Antibody variants against a Streptomyces peptidoglycan-binding domain-containing protein

This site on a Streptomyces peptidoglycan-binding domain-containing protein posed a problem of polarity. Its helical and loop residues were mostly charged or hydrogen-bonding, with little plainly hydrophobic surface, so the binder, an antibody Fv, had to compete with water for nearly every contact. Nothing here was measured: the complexes were predicted, and effects on binding were computed from their interfaces.

Target sequence: MPTAPTADSVGSAQPGESQTVTGPVLRRGDKGPEVAELQQRLRQLSFYTHDITGNFNIQVENSVRSYQSARGISAEPGVYDAATRRSLESETSETSEPD

Starting design: VH: EVQLVESGGGLVQPGGSLRLSCAASGFTFSDYYMNWVRQAPGKGLEWVGEISLTSSGGTTHYAESVKGRFTISRDDSKNSLYLQMNSLKTEDTAVYYCARLDYYESGGYYYYNGFDPWGQGTTVTVSS VL: DIVMTQTPLSLSVTPGQPASISCKSSQSLPEDDGAYYLNWVLQKPGQSPQRLIYEASKRASGVPDRFSGSGSGTDFTLKISRVEAEDVGVYYCMQNESTITFGQGTKLEIK

Predicted starting complex, target first:
Amino acid sequence: MPTAPTADSVGSAQPGESQTVTGPVLRRGDKGPEVAELQQRLRQLSFYTHDITGNFNIQVENSVRSYQSARGISAEPGVYDAATRRSLESETSETSEPD
Amino acid sequence: EVQLVESGGGLVQPGGSLRLSCAASGFTFSDYYMNWVRQAPGKGLEWVGEISLTSSGGTTHYAESVKGRFTISRDDSKNSLYLQMNSLKTEDTAVYYCARLDYYESGGYYYYNGFDPWGQGTTVTVSS
Amino acid sequence: DIVMTQTPLSLSVTPGQPASISCKSSQSLPEDDGAYYLNWVLQKPGQSPQRLIYEASKRASGVPDRFSGSGSGTDFTLKISRVEAEDVGVYYCMQNESTITFGQGTKLEIK
Repeated sequence: MPTAPTADSVGSAQPGESQTVTGPVLRRGDKGPEVAELQQRLRQLSFYTHDITGNFNIQVENSVRSYQSARGISAEPGVYDAATRRSLESETSETSEPD
Repeated sequence: EVQLVESGGGLVQPGGSLRLSCAASGFTFSDYYMNWVRQAPGKGLEWVGEISLTSSGGTTHYAESVKGRFTISRDDSKNSLYLQMNSLKTEDTAVYYCARLDYYESGGYYYYNGFDPWGQGTTVTVSS
Repeated sequence: DIVMTQTPLSLSVTPGQPASISCKSSQSLPEDDGAYYLNWVLQKPGQSPQRLIYEASKRASGVPDRFSGSGSGTDFTLKISRVEAEDVGVYYCMQNESTITFGQGTKLEIK
């Protein structure tokens, strides 16, 4: 399994940015444009390097888990919840179309 | 030689419980997602569920037909996969296989390529 | 869940002749770096299942080159160029794109 190059940083809660971030919780088996956006944001940070498929498959689940570990996010592992979204959106930009 | 061996099958009554084990050898067990797949008599293969790496939190996913009744766990120190089956029904009668989700790495990224190996299977019969 | 539908469900083939099995998915399986997460599995009589093809077209180790897989999107095919007696069994397609689901199986018999 790919892991982030950081040491065993699990279960650490980080006081993140105090922004309200809206959007659905995404998990294994979900599909659609919100999953595609998640894939694109994870790819900006090299946590996800597969094609943008819009499917929350095992690679996306692993990438979310690795991102959560690397940022010390205390959340259900592999589930893109509000806390994880808040963190990811704070350090990435929305990409609507490639040039 | 990469090997998976299931055990713990038997005859149980509806509503009963049973715990299956799968002993792994010949590979680094802790590096692999593990799965249970079952086959009812004369029927096709049905995925039961998966468990991720312990280092990734041991996340499990289940088929709807078993969710809430079955629990997958693993013990990497014993190279073992487990299936706890509760509230058994006659439709749970099947041969149960453990299966390793195989993968390869390319460019630092993992690609999952089906099950290899499969165990030999253990039979569970649920009948009154 | 992605439903996998195989045709035919049963196939009787004279040794040395080709065989072809179709697998259709209820949803398009997207490509990931040239890969489709579609597999073919063989269960010989009295044996455990074994992997034949992964990524739609790649043969597993030890699988003879008379087995080939192809397809994209919703339509996938397993072909055996020359069926041999040892090829008898039930063939399943299996997707691992999202969750894991199997086709119903295709029983191959020698005529």

Binder residues carry the prefix H: for the heavy chain or L: for the light chain, and target residues carry none. Numbering is sequential along each chain.

The first variant was L:E97L, at a CDR-L3 glutamate that hydrogen-bonded to N55. Compared with the starting design, it was predicted to preserve affinity. The leucine lay against N57 and Q59, and its backbone bonded to that of I58. The binder also sat differently, so this was more than a local trade. The change was not kept.

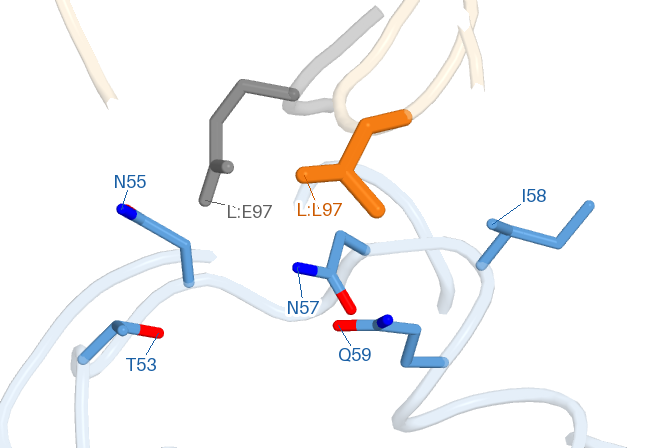
L:E97L near N55, N57, I58 and Q59, with the old side chain gray, the new one orange and target residues blue. Dashes in these pictures mark polar contacts in a single prediction; the text follows the consensus of the predictions, so the two can differ.

H:L53M altered a CDR-H2 leucine that had no stable contact with the target. With it, the binder was expected to grip about as well as before. Methionine found no lasting partner either, which probably explained the indifference, and leucine stayed.

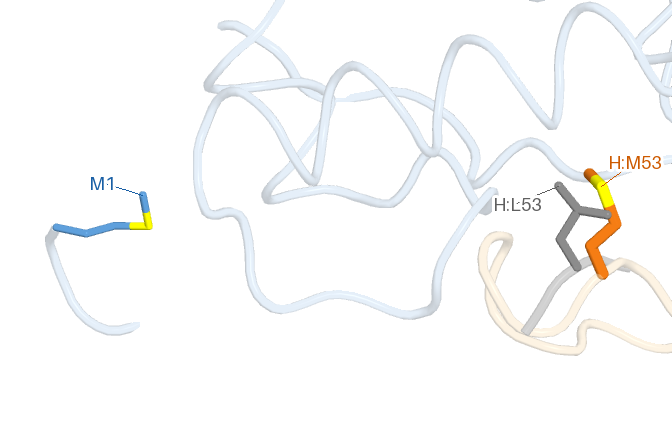
H:L53M, shown with target residue M1.

H:S52D replaced a CDR-H2 serine that only grazed R65. Predicted affinity stayed about the same. The aspartate formed a salt bridge with R65, while H:H61 gained a hydrogen bond to R28 and H:Y109 met H50. However, the new charge also lay near E61, where repulsion may have cancelled the gains. Serine was retained.

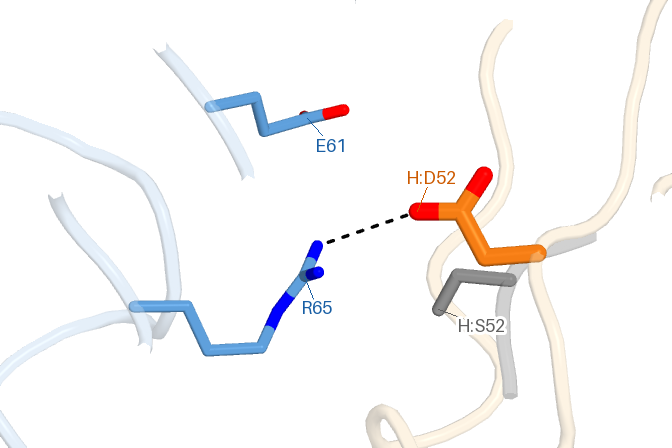
H:S52D with E61 and R65.

H:S56T added a methyl group to a CDR-H2 serine that rested on R65 and bonded to it through the backbone. Modelled affinity remained near that of the starting design. Threonine preserved those interactions, apparently adding nothing useful, and H:H61 lost its packing against E61. This change was also set aside.

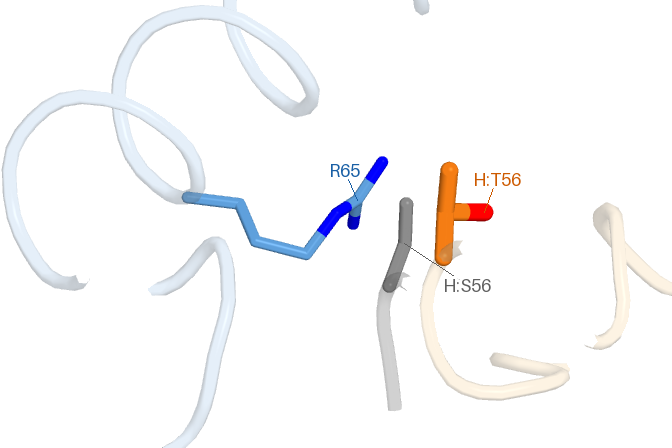
H:S56T with R65.

H:Y109F/H:Y112W changed two CDR-H3 tyrosines. The first touched T49, and the second covered I58 and Q59 while hydrogen-bonding to N62. This variant's computed binding was weaker than the starting design's, and no reliable pose emerged. Losing the hydroxyl at H:112 or crowding the helix with a larger ring could have been responsible, but neither change was tested alone.

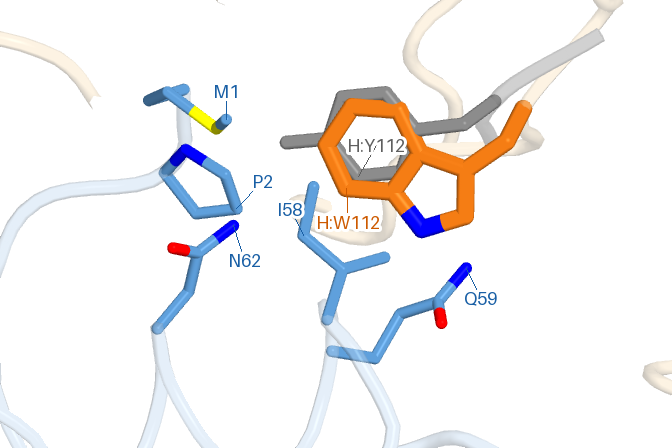
H:Y112W with I58, Q59 and N62, overlaid on the earlier design's pose.

H:S56F put an aromatic ring in place of the serine that lay against R65. Compared with the starting design, it was predicted to enhance affinity greatly. Phenylalanine gave up the backbone hydrogen bond but packed against both N62 and R65. Since threonine had made little difference, the likely benefit was a broad face able to cover these side chains, about a helical turn apart. This became the best design so far.

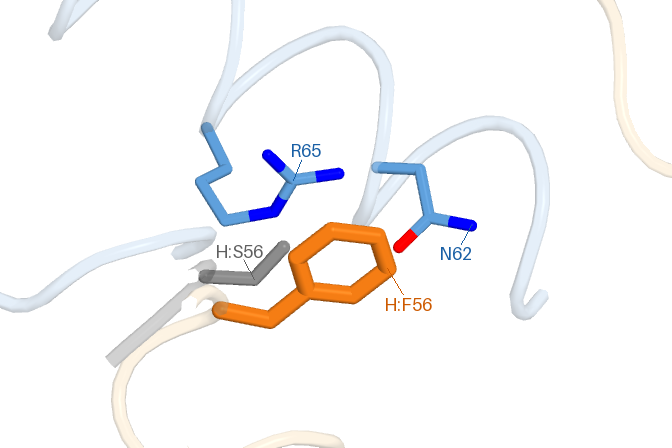
H:S56F with N62 and R65.

On that background, H:T59E/L:D33R changed a CDR-H2 threonine that brushed E61 and P77 and a CDR-L1 aspartate in light contact with D51. With this pair, the binder was predicted to grip far worse, and it could not be placed with confidence. A glutamate near E61 may have been repelled, though the charge reversal at L:33 could also have contributed.

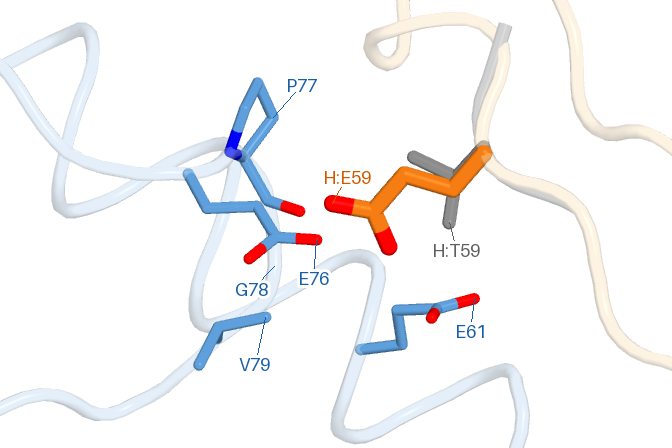
H:T59E with E61, E76 and P77, overlaid on the earlier design's pose.

L:D32S replaced a CDR-L1 aspartate that leaned on H50 and hydrogen-bonded to it, close to the like-charged D51. Predicted affinity went down. Serine still bonded to H50, L:D33 now did too, and H:Y109 bonded to the backbone of S46. The packing against H50 was gone, however, and it may have mattered more than any relief of repulsion.

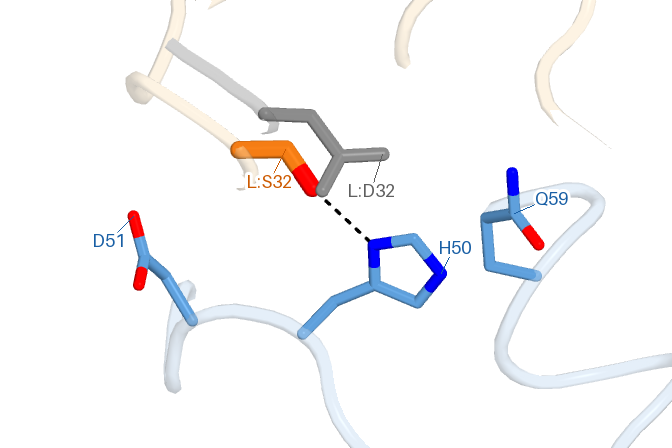
L:D32S with H50, D51 and Q59.

H:Y33I changed the CDR-H1 tyrosine that lay over I58 and hydrogen-bonded to N62. With the best design so far as the baseline, it sharply lowered computed affinity and left the pose uncertain. Isoleucine offered neither a flat ring nor a hydroxyl, which suggested that hydrophobicity alone was not enough here.

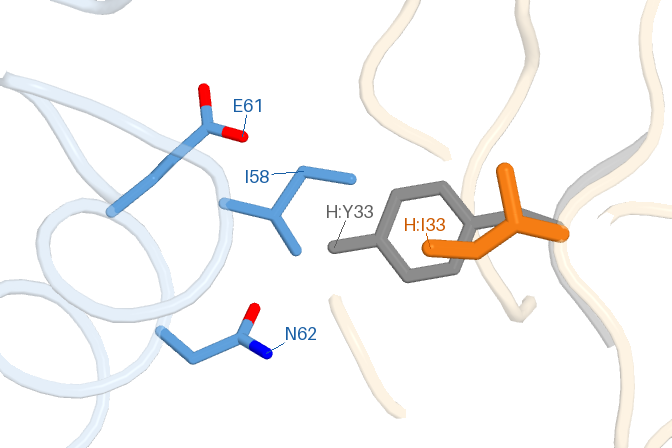
H:Y33I with I58, E61 and N62.

H:Y109I/H:Y111T put smaller, branched residues in place of CDR-H3 tyrosines that touched T49 and H50, respectively. This variant's predicted binding was stronger than that of the best design so far. H:I109 packed against both T49 and H50, H:T111 only skimmed H50 and Q59, and the backbone of H:Y110 regained a hydrogen bond to H50 seen in the starting design. Less bulk may have let the loop settle better, although the credit belonged to the pair. Both changes were carried forward with H:S56F.

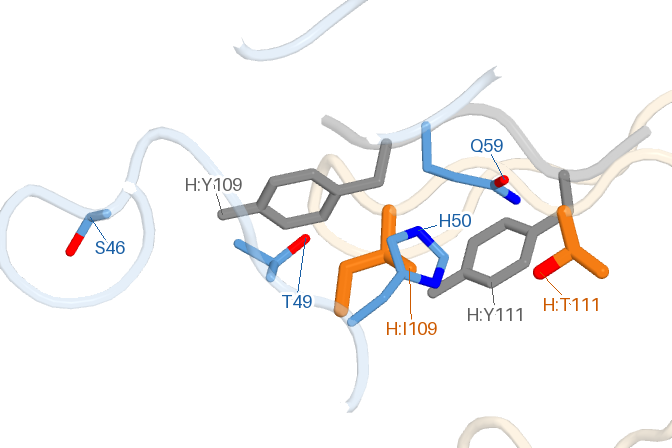
H:Y109I/H:Y111T with T49, H50 and Q59.

L:D32S was then tried on the new background, where the aspartate bonded to the backbone of D51 as well as holding H50. Compared with the best design so far, it was predicted to reduce affinity severely. This time serine lost H50 and scarcely reached D51. Although L:D33 bonded to H50, H:Y110 no longer did, and packing was lost between H:F56 and N62 and between H:H61 and E61. The aspartate seemed to help seat the wider interface, and it stayed.

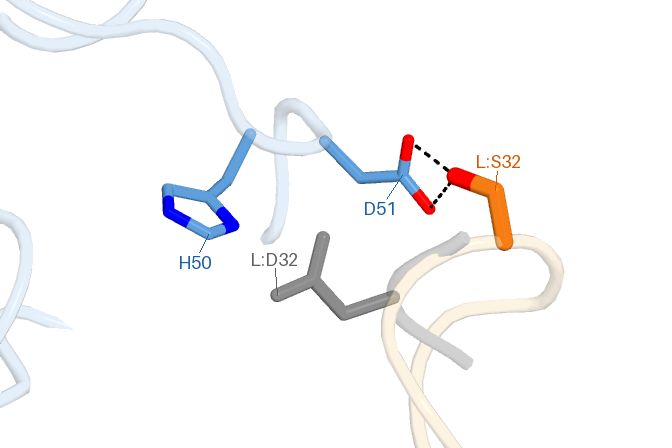
L:D32S with H50 and D51.

H:E50R/L:Q27L changed a CDR-H2 glutamate, salt-bridged to R28 and close to E61, and a CDR-L1 glutamine that touched and hydrogen-bonded to K31. With these changes, the modelled grip was much poorer, and there was no dependable pose. Arginine facing R28 would probably turn attraction into repulsion, and the leucine side chain could not bond to K31, but their shares of the loss were unknown.

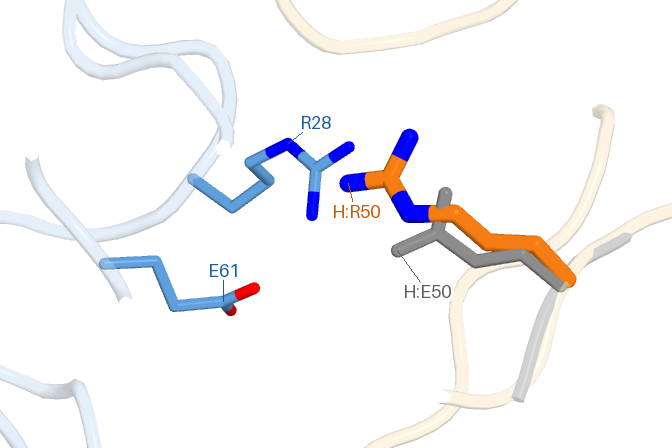
H:E50R with R28 and E61, overlaid on the earlier design's pose.

H:T59N/L:D32Y replaced the threonine at the edge of E61 and P77 and the aspartate that held H50 and D51. Predicted affinity fell steeply. The binder adopted another pose, in which H:N59 hydrogen-bonded to E76 and L:Y32 made only glancing contact with N62. Loss of the aspartate was a plausible cause, given both serine variants, though a cost from H:T59N was not excluded.

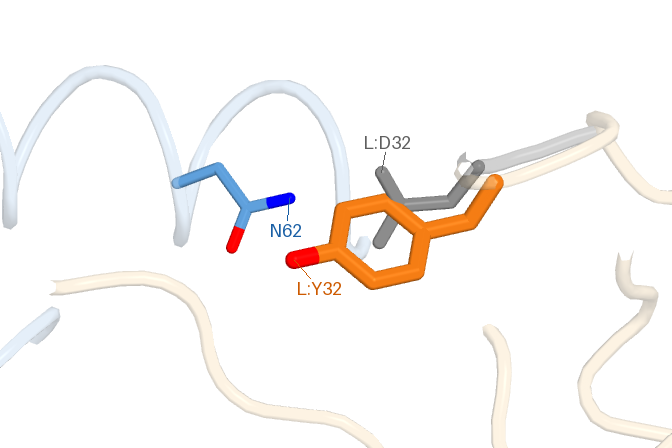
L:D32Y with N62, the old binder overlaid on the new pose.

H:F56M/L:P30L exchanged the ring covering N62 and R65 and the CDR-L1 proline resting on T53. Against the best design so far, the pair greatly lowered expected affinity, and the complex could not be modelled reliably. Both changes traded a ring for a flexible side chain, so poorer packing, a looser loop or both may have been at fault.

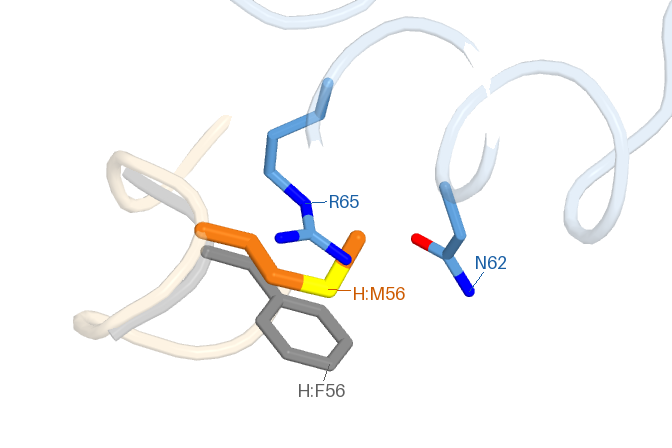
H:F56M with N62 and R65, overlaid on the earlier design's pose.

L:T99F enlarged a CDR-L3 threonine that had no consistent contact with the target. This variant's computed binding was far stronger than that of the best design so far. The ring reached R28 and G29, while L:Q27 stopped packing against K31 but kept its hydrogen bond. The long arginine side chain and the exposed glycine backbone probably offered a surface that threonine was too short to use. The change was kept.

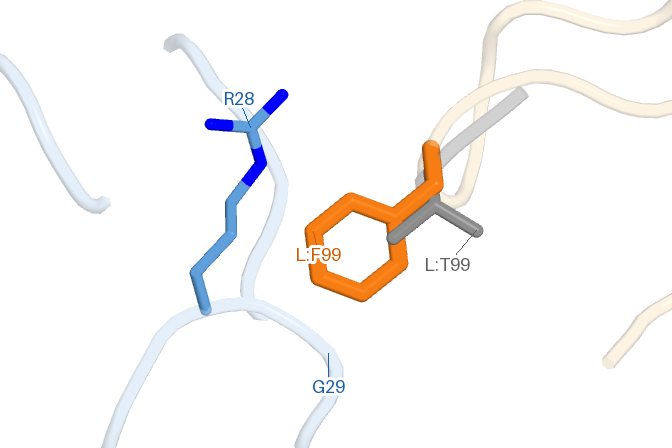
L:T99F with R28 and G29.

The best design overall was H:S56F/H:Y109I/H:Y111T/L:T99F, which had a confidently modelled interface and was predicted to bind far better than the starting design.

Final design: VH: EVQLVESGGGLVQPGGSLRLSCAASGFTFSDYYMNWVRQAPGKGLEWVGEISLTSFGGTTHYAESVKGRFTISRDDSKNSLYLQMNSLKTEDTAVYYCARLDYYESGGIYTYNGFDPWGQGTTVTVSS VL: DIVMTQTPLSLSVTPGQPASISCKSSQSLPEDDGAYYLNWVLQKPGQSPQRLIYEASKRASGVPDRFSGSGSGTDFTLKISRVEAEDVGVYYCMQNESFITFGQGTKLEIK

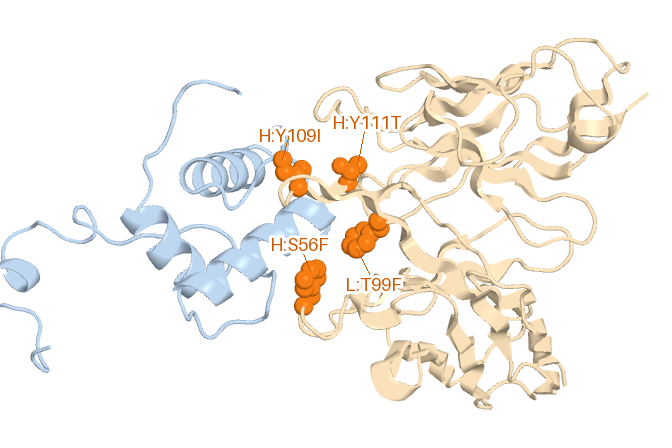
The final complex, with the target pale blue, the binder pale orange and side chains that differ from the start as orange spheres.

For this polar target, the predictions favored aromatic packing around a set of retained polar contacts. On the helix, that meant phenylalanine at H:56 over N62 and R65, and tyrosines at H:33 and H:112 to cover I58 and bond to N62. Around R28, it meant phenylalanine at L:99, alongside the H:E50 salt bridge and the framework residue H:H61. At T49, H50 and D51, it meant aspartate at L:32, despite the like charge nearby, and the smaller H:I109/H:T111 pair flanking the backbone bond from H:Y110.

The predictions argued most directly against serine at L:32 and isoleucine at H:33. Replacing H:E50, H:T59, H:Y112, L:Q27, L:P30 or L:D33, or putting methionine at H:56, also looked risky, though that evidence came only from paired changes. An added salt bridge beside a like charge brought no net benefit, whereas the largest predicted gains came from laying phenylalanine rings against the target's arginines and their neighbors.